Mutations in a minibinder directed at an MMB_0454 family protein

Target, an MMB_0454 family protein from Metamycoplasma equirhinis (possibly one domain of it): MNYIFVNTKMNFTFQVDIETIKKSINQIFENDDNEIKINNLQINPNMQHSNIEINLTYQIKSLNNFAFETKKILFLIEQKINSLINTKPTNINLVFKGVY

Starting binder, 78 residues: DEIEIRIRKKRDEDGEEVEVARVTYNYRDSEDGKERRISITFEFPEDQALRLAELFLDAISDGLDEDGKRRFVVEDDQ

Folding the sequences together gives this model.
Amino acid sequence: MNYIFVNTKMNFTFQVDIETIKKSINQIFENDDNEIKINNLQINPNMQHSNIEINLTYQIKSLNNFAFETKKILFLIEQKINSLINTKPTNINLVFKGVY
Amino acid sequence: DEIEIRIRKKRDEDGEEVEVARVTYNYRDSEDGKERRISITFEFPEDQALRLAELFLDAISDGLDEDGKRRFVVEDDQ
Repeated sequence: MNYIFVNTKMNFTFQVDIETIKKSINQIFENDDNEIKINNLQINPNMQHSNIEINLTYQIKSLNNFAFETKKILFLIEQKINSLINTKPTNINLVFKGVY
Repeated sequence: DEIEIRIRKKRDEDGEEVEVARVTYNYRDSEDGKERRISITFEFPEDQALRLAELFLDAISDGLDEDGKRRFVVEDDQ
């Protein structure tokens, strides 16, 4: 239950582990300059194993940057997921815990 | 495009009442026509949570003031 089927342009499919997706997302934010702190990340496949729901809890260094950092999180997640499974995630749920 | 703001009250581990605001943005992606959902939850006093909700909406929406729908829902934790 911890995988996604990925369709390619050549009618070939392969599987991507949810854990691999989770590690890839965590790596994005580990390479950041520490503006965004990830408190929790959960990724669940849909019933068809064709897409995912992402649940991310985060904090930032300053409320002045809230809009920018939140948009950055969404953009980076969408780009990474599209690169891994050839589609944007169906559902992204954020929990903002404030400043750290 | 559809926006929902829900507010409910809950108690933290110390018994203090806190407010949980959730903004849900449902949209159809113009690139592939698929329906997608983005939500964000704030555990802040209501005034702060509503201000953050507006900032979030401005960040993810490119001018929702003419075609966007907003629905405001307040629920008690029962």

The site combines a target strand, N91 to F96, the loop before it, T87 to T90, and a helix bearing F66, A67, T70, K71 and L74. The binder's third strand pairs with the target strand, its first helix rests against the target helix, and its D29, E31 and R36 engage target K88. All structures and outcomes here are computed by a structural model and, though plausible, have not been checked by experiment. Each round mutates the baseline, the best design so far, and is compared with it.

Round 1 introduces I40A and F44Q in the binder's third strand, and the modelled interface deteriorates sharply. In the baseline, I40 lies against target F66, L94 and F96, and F44 covers target F96, K97 and G98. The variant cannot be placed reliably on the target. Alanine probably leaves a cavity among the hydrophobic side chains, although the glutamine may share the blame.

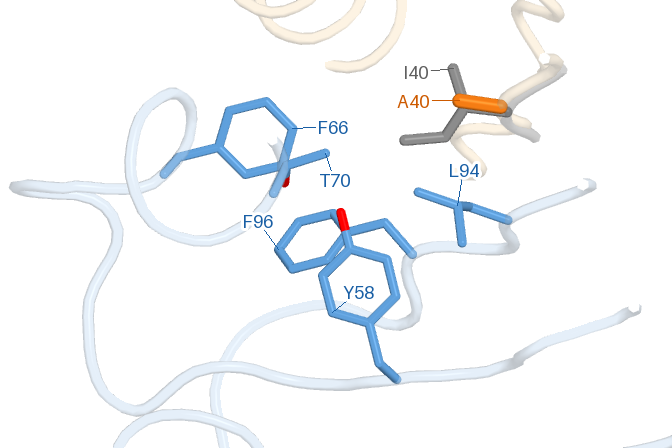
I40A beside target Y58, F66, T70, L94 and F96, with the old side chain gray, the new one orange and the target's residues blue. In every panel, a dashed line is a polar contact in that particular model; the text follows the consensus of the predictions, so the two can differ.

In round 2, D29S and F56E make predicted binding much weaker. Binder D29, in the second strand, loses the charge needed for its salt bridge to target K88. Helix residue F56, which meets target F66 and T70, becomes a carboxylate facing a largely nonpolar surface. Either could be costly, and no dependable bound arrangement emerges to tell them apart.

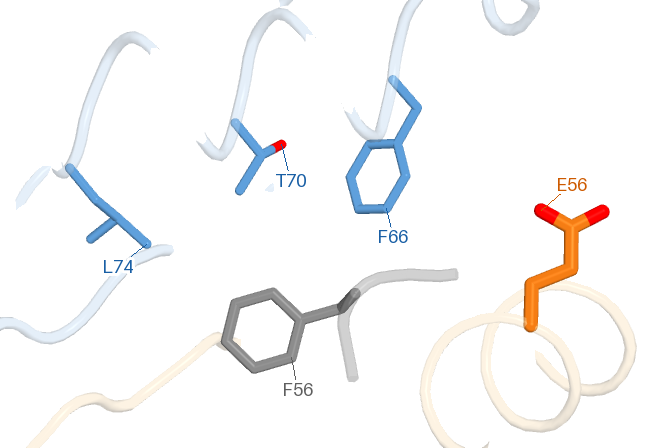
F56E laid onto the earlier design's pose, near target F66, T70 and L74.

Round 3 places L52N and L55N in the binder helix, with a strongly negative predicted effect. Both leucines contact target F66, and L52 also reaches F96. N52 only grazes F66 and N55 only grazes A67, while binder F56 loses F66 too. New contacts from binder I40, F44 and F56 do not compensate, suggesting that polar amides are poor cover for these aromatic rings.

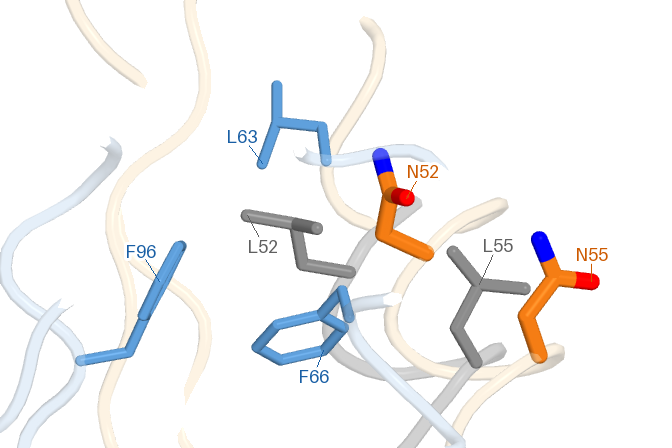
L52N and L55N with target L63, F66 and F96.

With I40L and F44V in round 4, the modelled interface improves, and both mutations enter the baseline. Binder L40 keeps target F66 and L94 but no longer reaches F96, and V44 gives up the contacts of the phenylalanine. The shorter list of contacts does not explain the gain. Leucine may fit the space between strand and helix better, but neither mutation is tested alone.

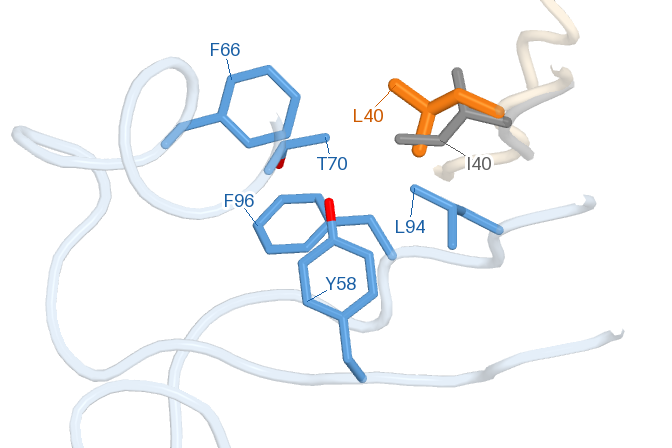
I40L among target Y58, F66, T70, L94 and F96.

Round 5 pairs R36E with I38L, both in the third strand, and is computed to be highly unfavorable. Binder R36 lies along target K88 and hydrogen-bonds to T87 and the backbone of K88 and P89, while I38 contacts target L74. The variant finds no convincing position on the target. Glutamate cannot donate the arginine's hydrogen bonds, a plausible cause, though the leucine may also contribute.

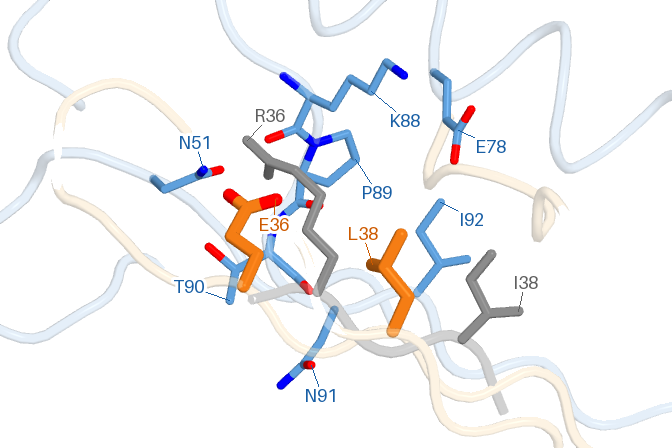
R36E and I38L laid onto the earlier design's pose, with target N51, E78 and K88 to I92.

R36K and F42S, in round 6, are predicted to be very damaging. Binder K36 retains the hydrogen bonds to target T87 and the K88 backbone but drops the one to P89. Binder D29 loses its salt bridge, while D32 gains a bond to T87. In the same strand, S42 still touches target F96, but offers far less nonpolar surface than phenylalanine. The cost may arise at either position.

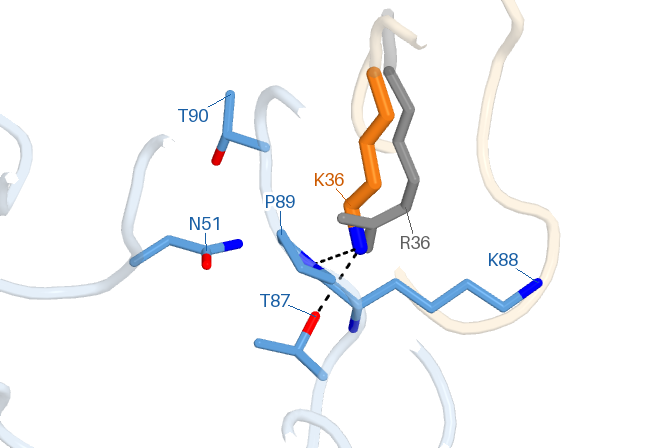
R36K beside target N51, T87, K88, P89 and T90.

Round 7 tests T41I and E75D, and predicted binding is far weaker. Binder I41 preserves the threonine's backbone hydrogen bonds to target L94 and F96 and adds contact with V95. Position 75, in the binder's fourth strand, stays clear of the target with either acid. The contacts do not account for the decline; an effect on the binder's own fold is possible, since aspartate is poorly suited to strands.

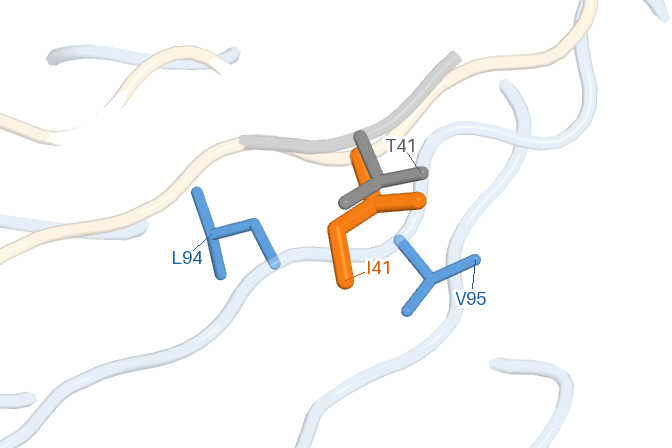
T41I next to target L94 and V95.

The predicted effect of S39T and L52M in round 8 is positive, and both are carried forward alongside L40 and V44. Binder T39 keeps the serine's backbone pairing with target I92 and L94 and its hydrogen bond to N93, and M52 still covers target F66 and F96. Binder Y27 gains a hydrogen bond to target E78, while R36 loses its bond to P89. Threonine's preference for strands or methionine's flexibility could each help.

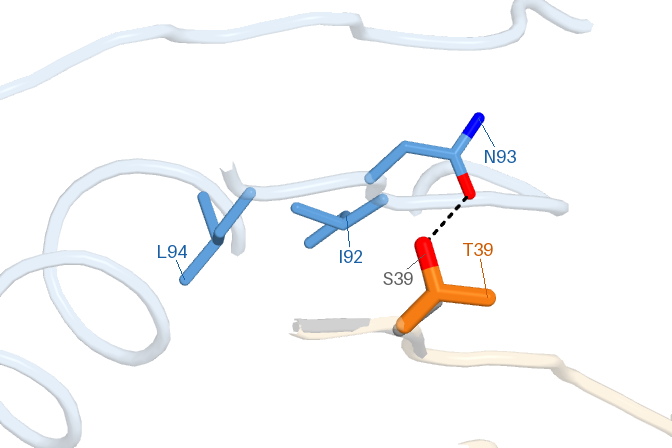
S39T alongside target I92, N93 and L94.

In round 9, I38L and the reversion L40I cause a large deterioration of the modelled interface. Binder L38 contacts target I92 as well as L74, and I40 meets the same F66 and L94 as the leucine. Elsewhere, the Y27 bond to target E78 and the F56 contact with L74 disappear. Since these mutations only move a branch point, side-chain shape appears to matter in this part of the strand.

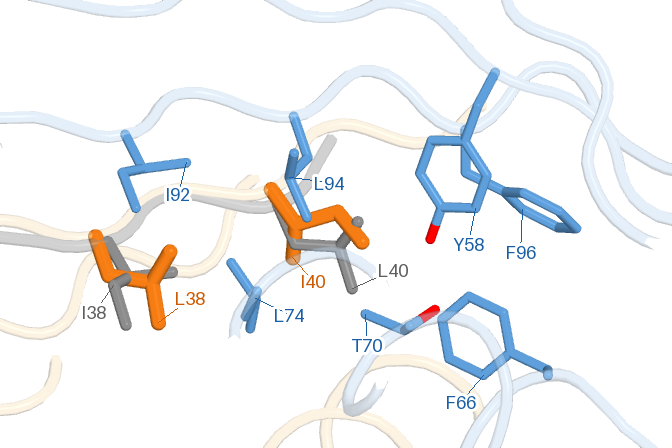
L40I and I38L with target Y58, F66, T70, L74, I92, L94 and F96.

Round 10 combines L40W with F42L, and the pair is computed to be strongly unfavorable. The baseline contacts, binder L40 with target F66 and L94 and binder F42 with F96, give way to a complex too uncertain to interpret. Tryptophan may be too bulky for the space, and leucine removes an aromatic partner for F96.

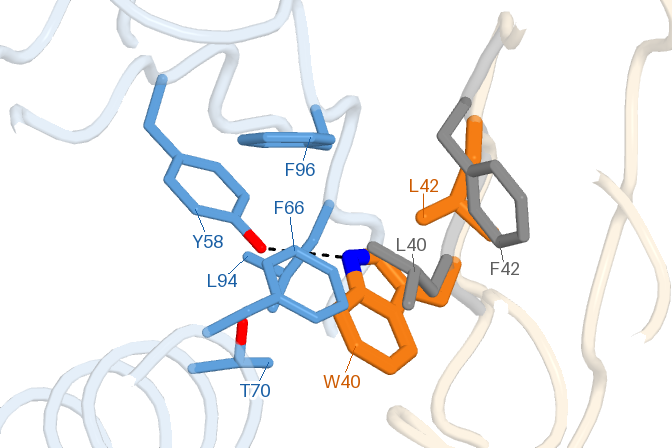
L40W and F42L near target Y58, F66, T70, L94 and F96.

Predicted binding is much weaker with L40V and M52W in round 11. Binder V40 keeps target L94 but trades F66 for T70, and W52 adds L63 to the methionine's F66 and F96. Binder F42 gains contact with F66 as F56 loses it. A smaller strand residue and a larger helix residue seem to rearrange the fit around this ring, and the extra contacts bring no net benefit.

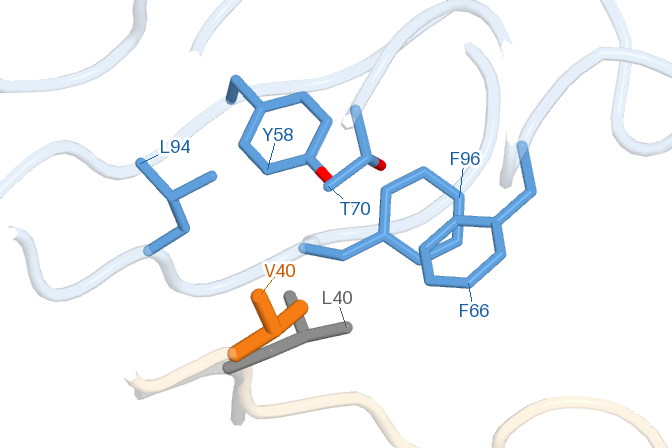
L40V among target Y58, F66, T70, L94 and F96.

Round 12 brings E35R and A59E, which are predicted to be tolerated, without a gain, so the baseline stays. Strand position 35 only brushes target T90 with either charge. In the binder helix, E59 keeps target A67 and lies against F68 and K71, but lacks the alanine's backbone hydrogen bond to K71. Binder I60 gains K71 and F56 loses F66, so the changes may roughly cancel.

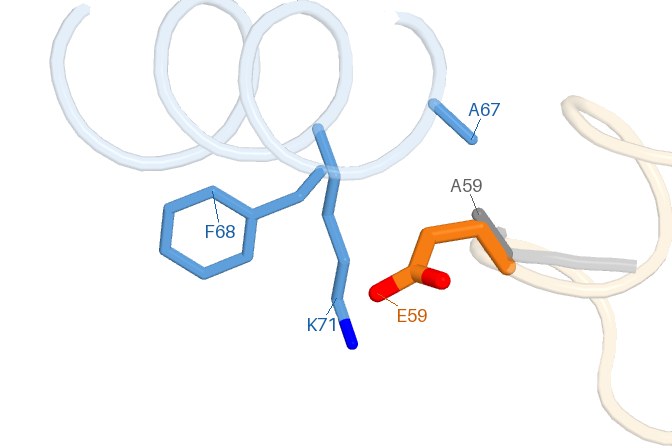
A59E beside target A67, F68 and K71.

T41V and G63D leave the modelled interface about as good as before in round 13, and neither is kept. Binder V41 maintains the backbone pairing with target L94 and F96 but loses V95, and loop position 63 has no lasting target contact in either form. The threonine hydroxyl thus seems dispensable, so its removal alone is an unlikely explanation for round 7.

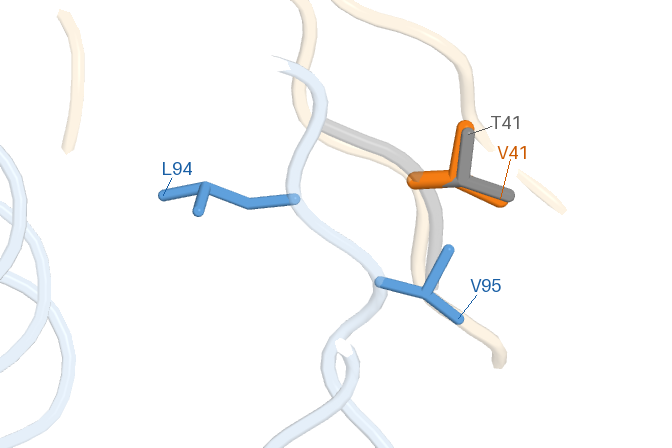
T41V next to target L94 and V95.

In round 14, the predicted effect of N26R and E31D is neutral, and the baseline is retained. Binder position 26, in the second strand, does not engage the target before or after. In the following loop, D31 forms a salt bridge with target K88, which the baseline's E31 scarcely reaches. An exposed ion pair may add little when binder D29 already serves that lysine.

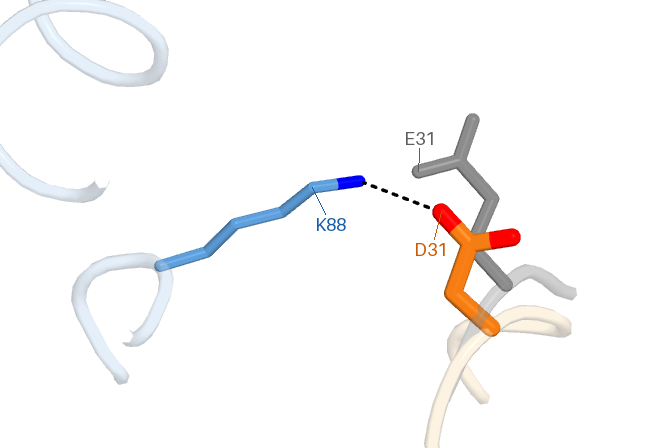
E31D with target K88.

Round 15 joins T24V to E31D, and predicted binding is essentially unchanged. Binder position 24, also in the second strand, remains away from the target. The D31 salt bridge to target K88 reappears, and binder T39 sits closer against N93. The bridge now shows no net benefit with either partner mutation, and neither of this round's mutations is adopted.

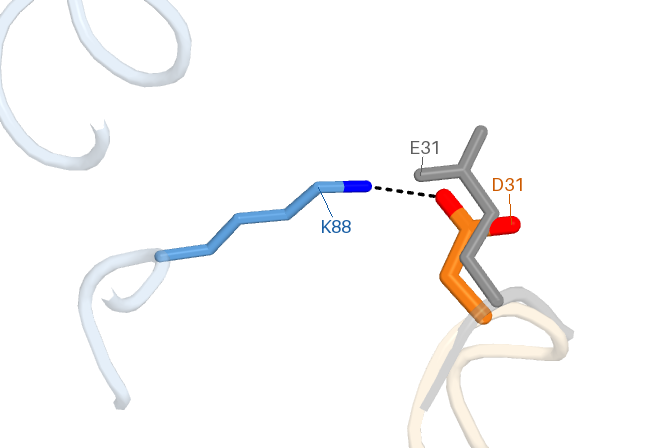
E31D and target K88 in the variant that also carries T24V.

Round 16 applies K34Y and F56E, which are predicted to be severely damaging. Binder K34, at the start of the third strand, only skims target T87, and tyrosine loses even that. E56 still touches target F66 and hydrogen-bonds to T70, but gives up L74, and binder A59 loses its bond to K71. As in round 2, a charge on this nonpolar face is a likely cause.

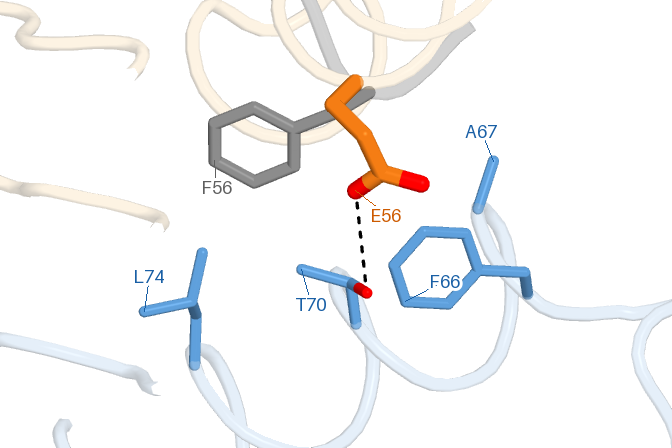
F56E facing target F66, A67, T70 and L74.

With R36K and F56W in round 17, predicted binding is weaker, though the drop is smaller than in round 16. Binder W56 keeps target F66, T70 and L74 and adds K71. K36 holds the hydrogen bond to the target K88 backbone but shifts against P89 and T90. Binder Y27 loses E78 and, as in round 6, D29 loses K88, hinting that arginine helps organize this polar region.

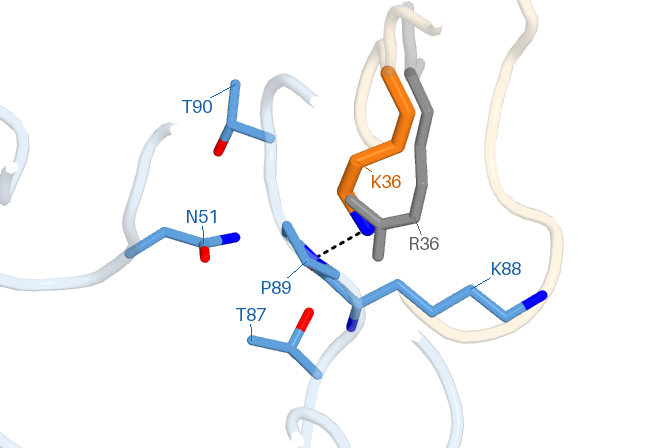
R36K near target N51, T87, K88, P89 and T90 in the variant that also carries F56W.

The best design overall is that of round 8, carrying S39T, I40L, F44V and L52M. Its modelled interface is confidently placed and much better than that of the starting binder.

Final binder: DEIEIRIRKKRDEDGEEVEVARVTYNYRDSEDGKERRITLTFEVPEDQALRMAELFLDAISDGLDEDGKRRFVVEDDQ

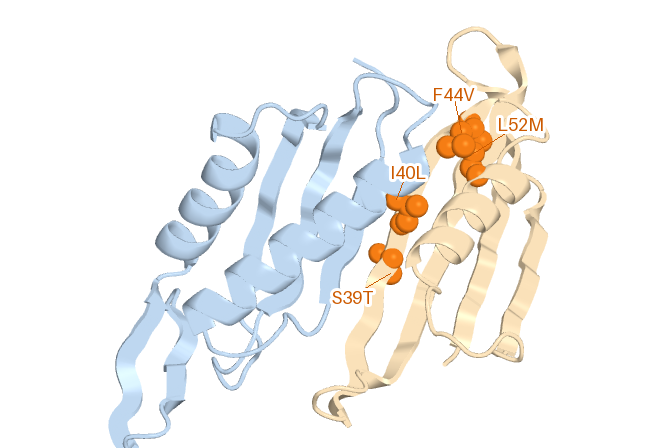
The whole final complex, with the target pale blue, the binder pale orange and the side chains that differ from the start as orange spheres.

The predictions favor a binder that pairs a strand with the target backbone from T90 to F96, here through R37, T39 and T41, and covers target F66, L74, L94 and F96 with well-fitted nonpolar side chains. The preferred set is isoleucine at binder position 38, leucine at 40, phenylalanine at 42 and 56, and methionine at 52, with leucine retained at 55. Position 44 needs no aromatic ring. At the polar end, the favored design has R36 and D29 engaging target K88 and Y27 bonding to E78, while T39 bonds to N93 along the strand.

The predictions argue against polar or charged residues at binder positions 42, 52, 55 and 56, tryptophan at 40, 52 or 56, a smaller side chain at 40, leucine at 38, and lysine or glutamate at 36. Because mutations come in pairs, these assignments remain inferences. Variants with changes at 24, 26, 31, 35, 59 and 63, or valine at 41, are computed to be tolerated but no better, and added contacts alone are a poor guide to improvement.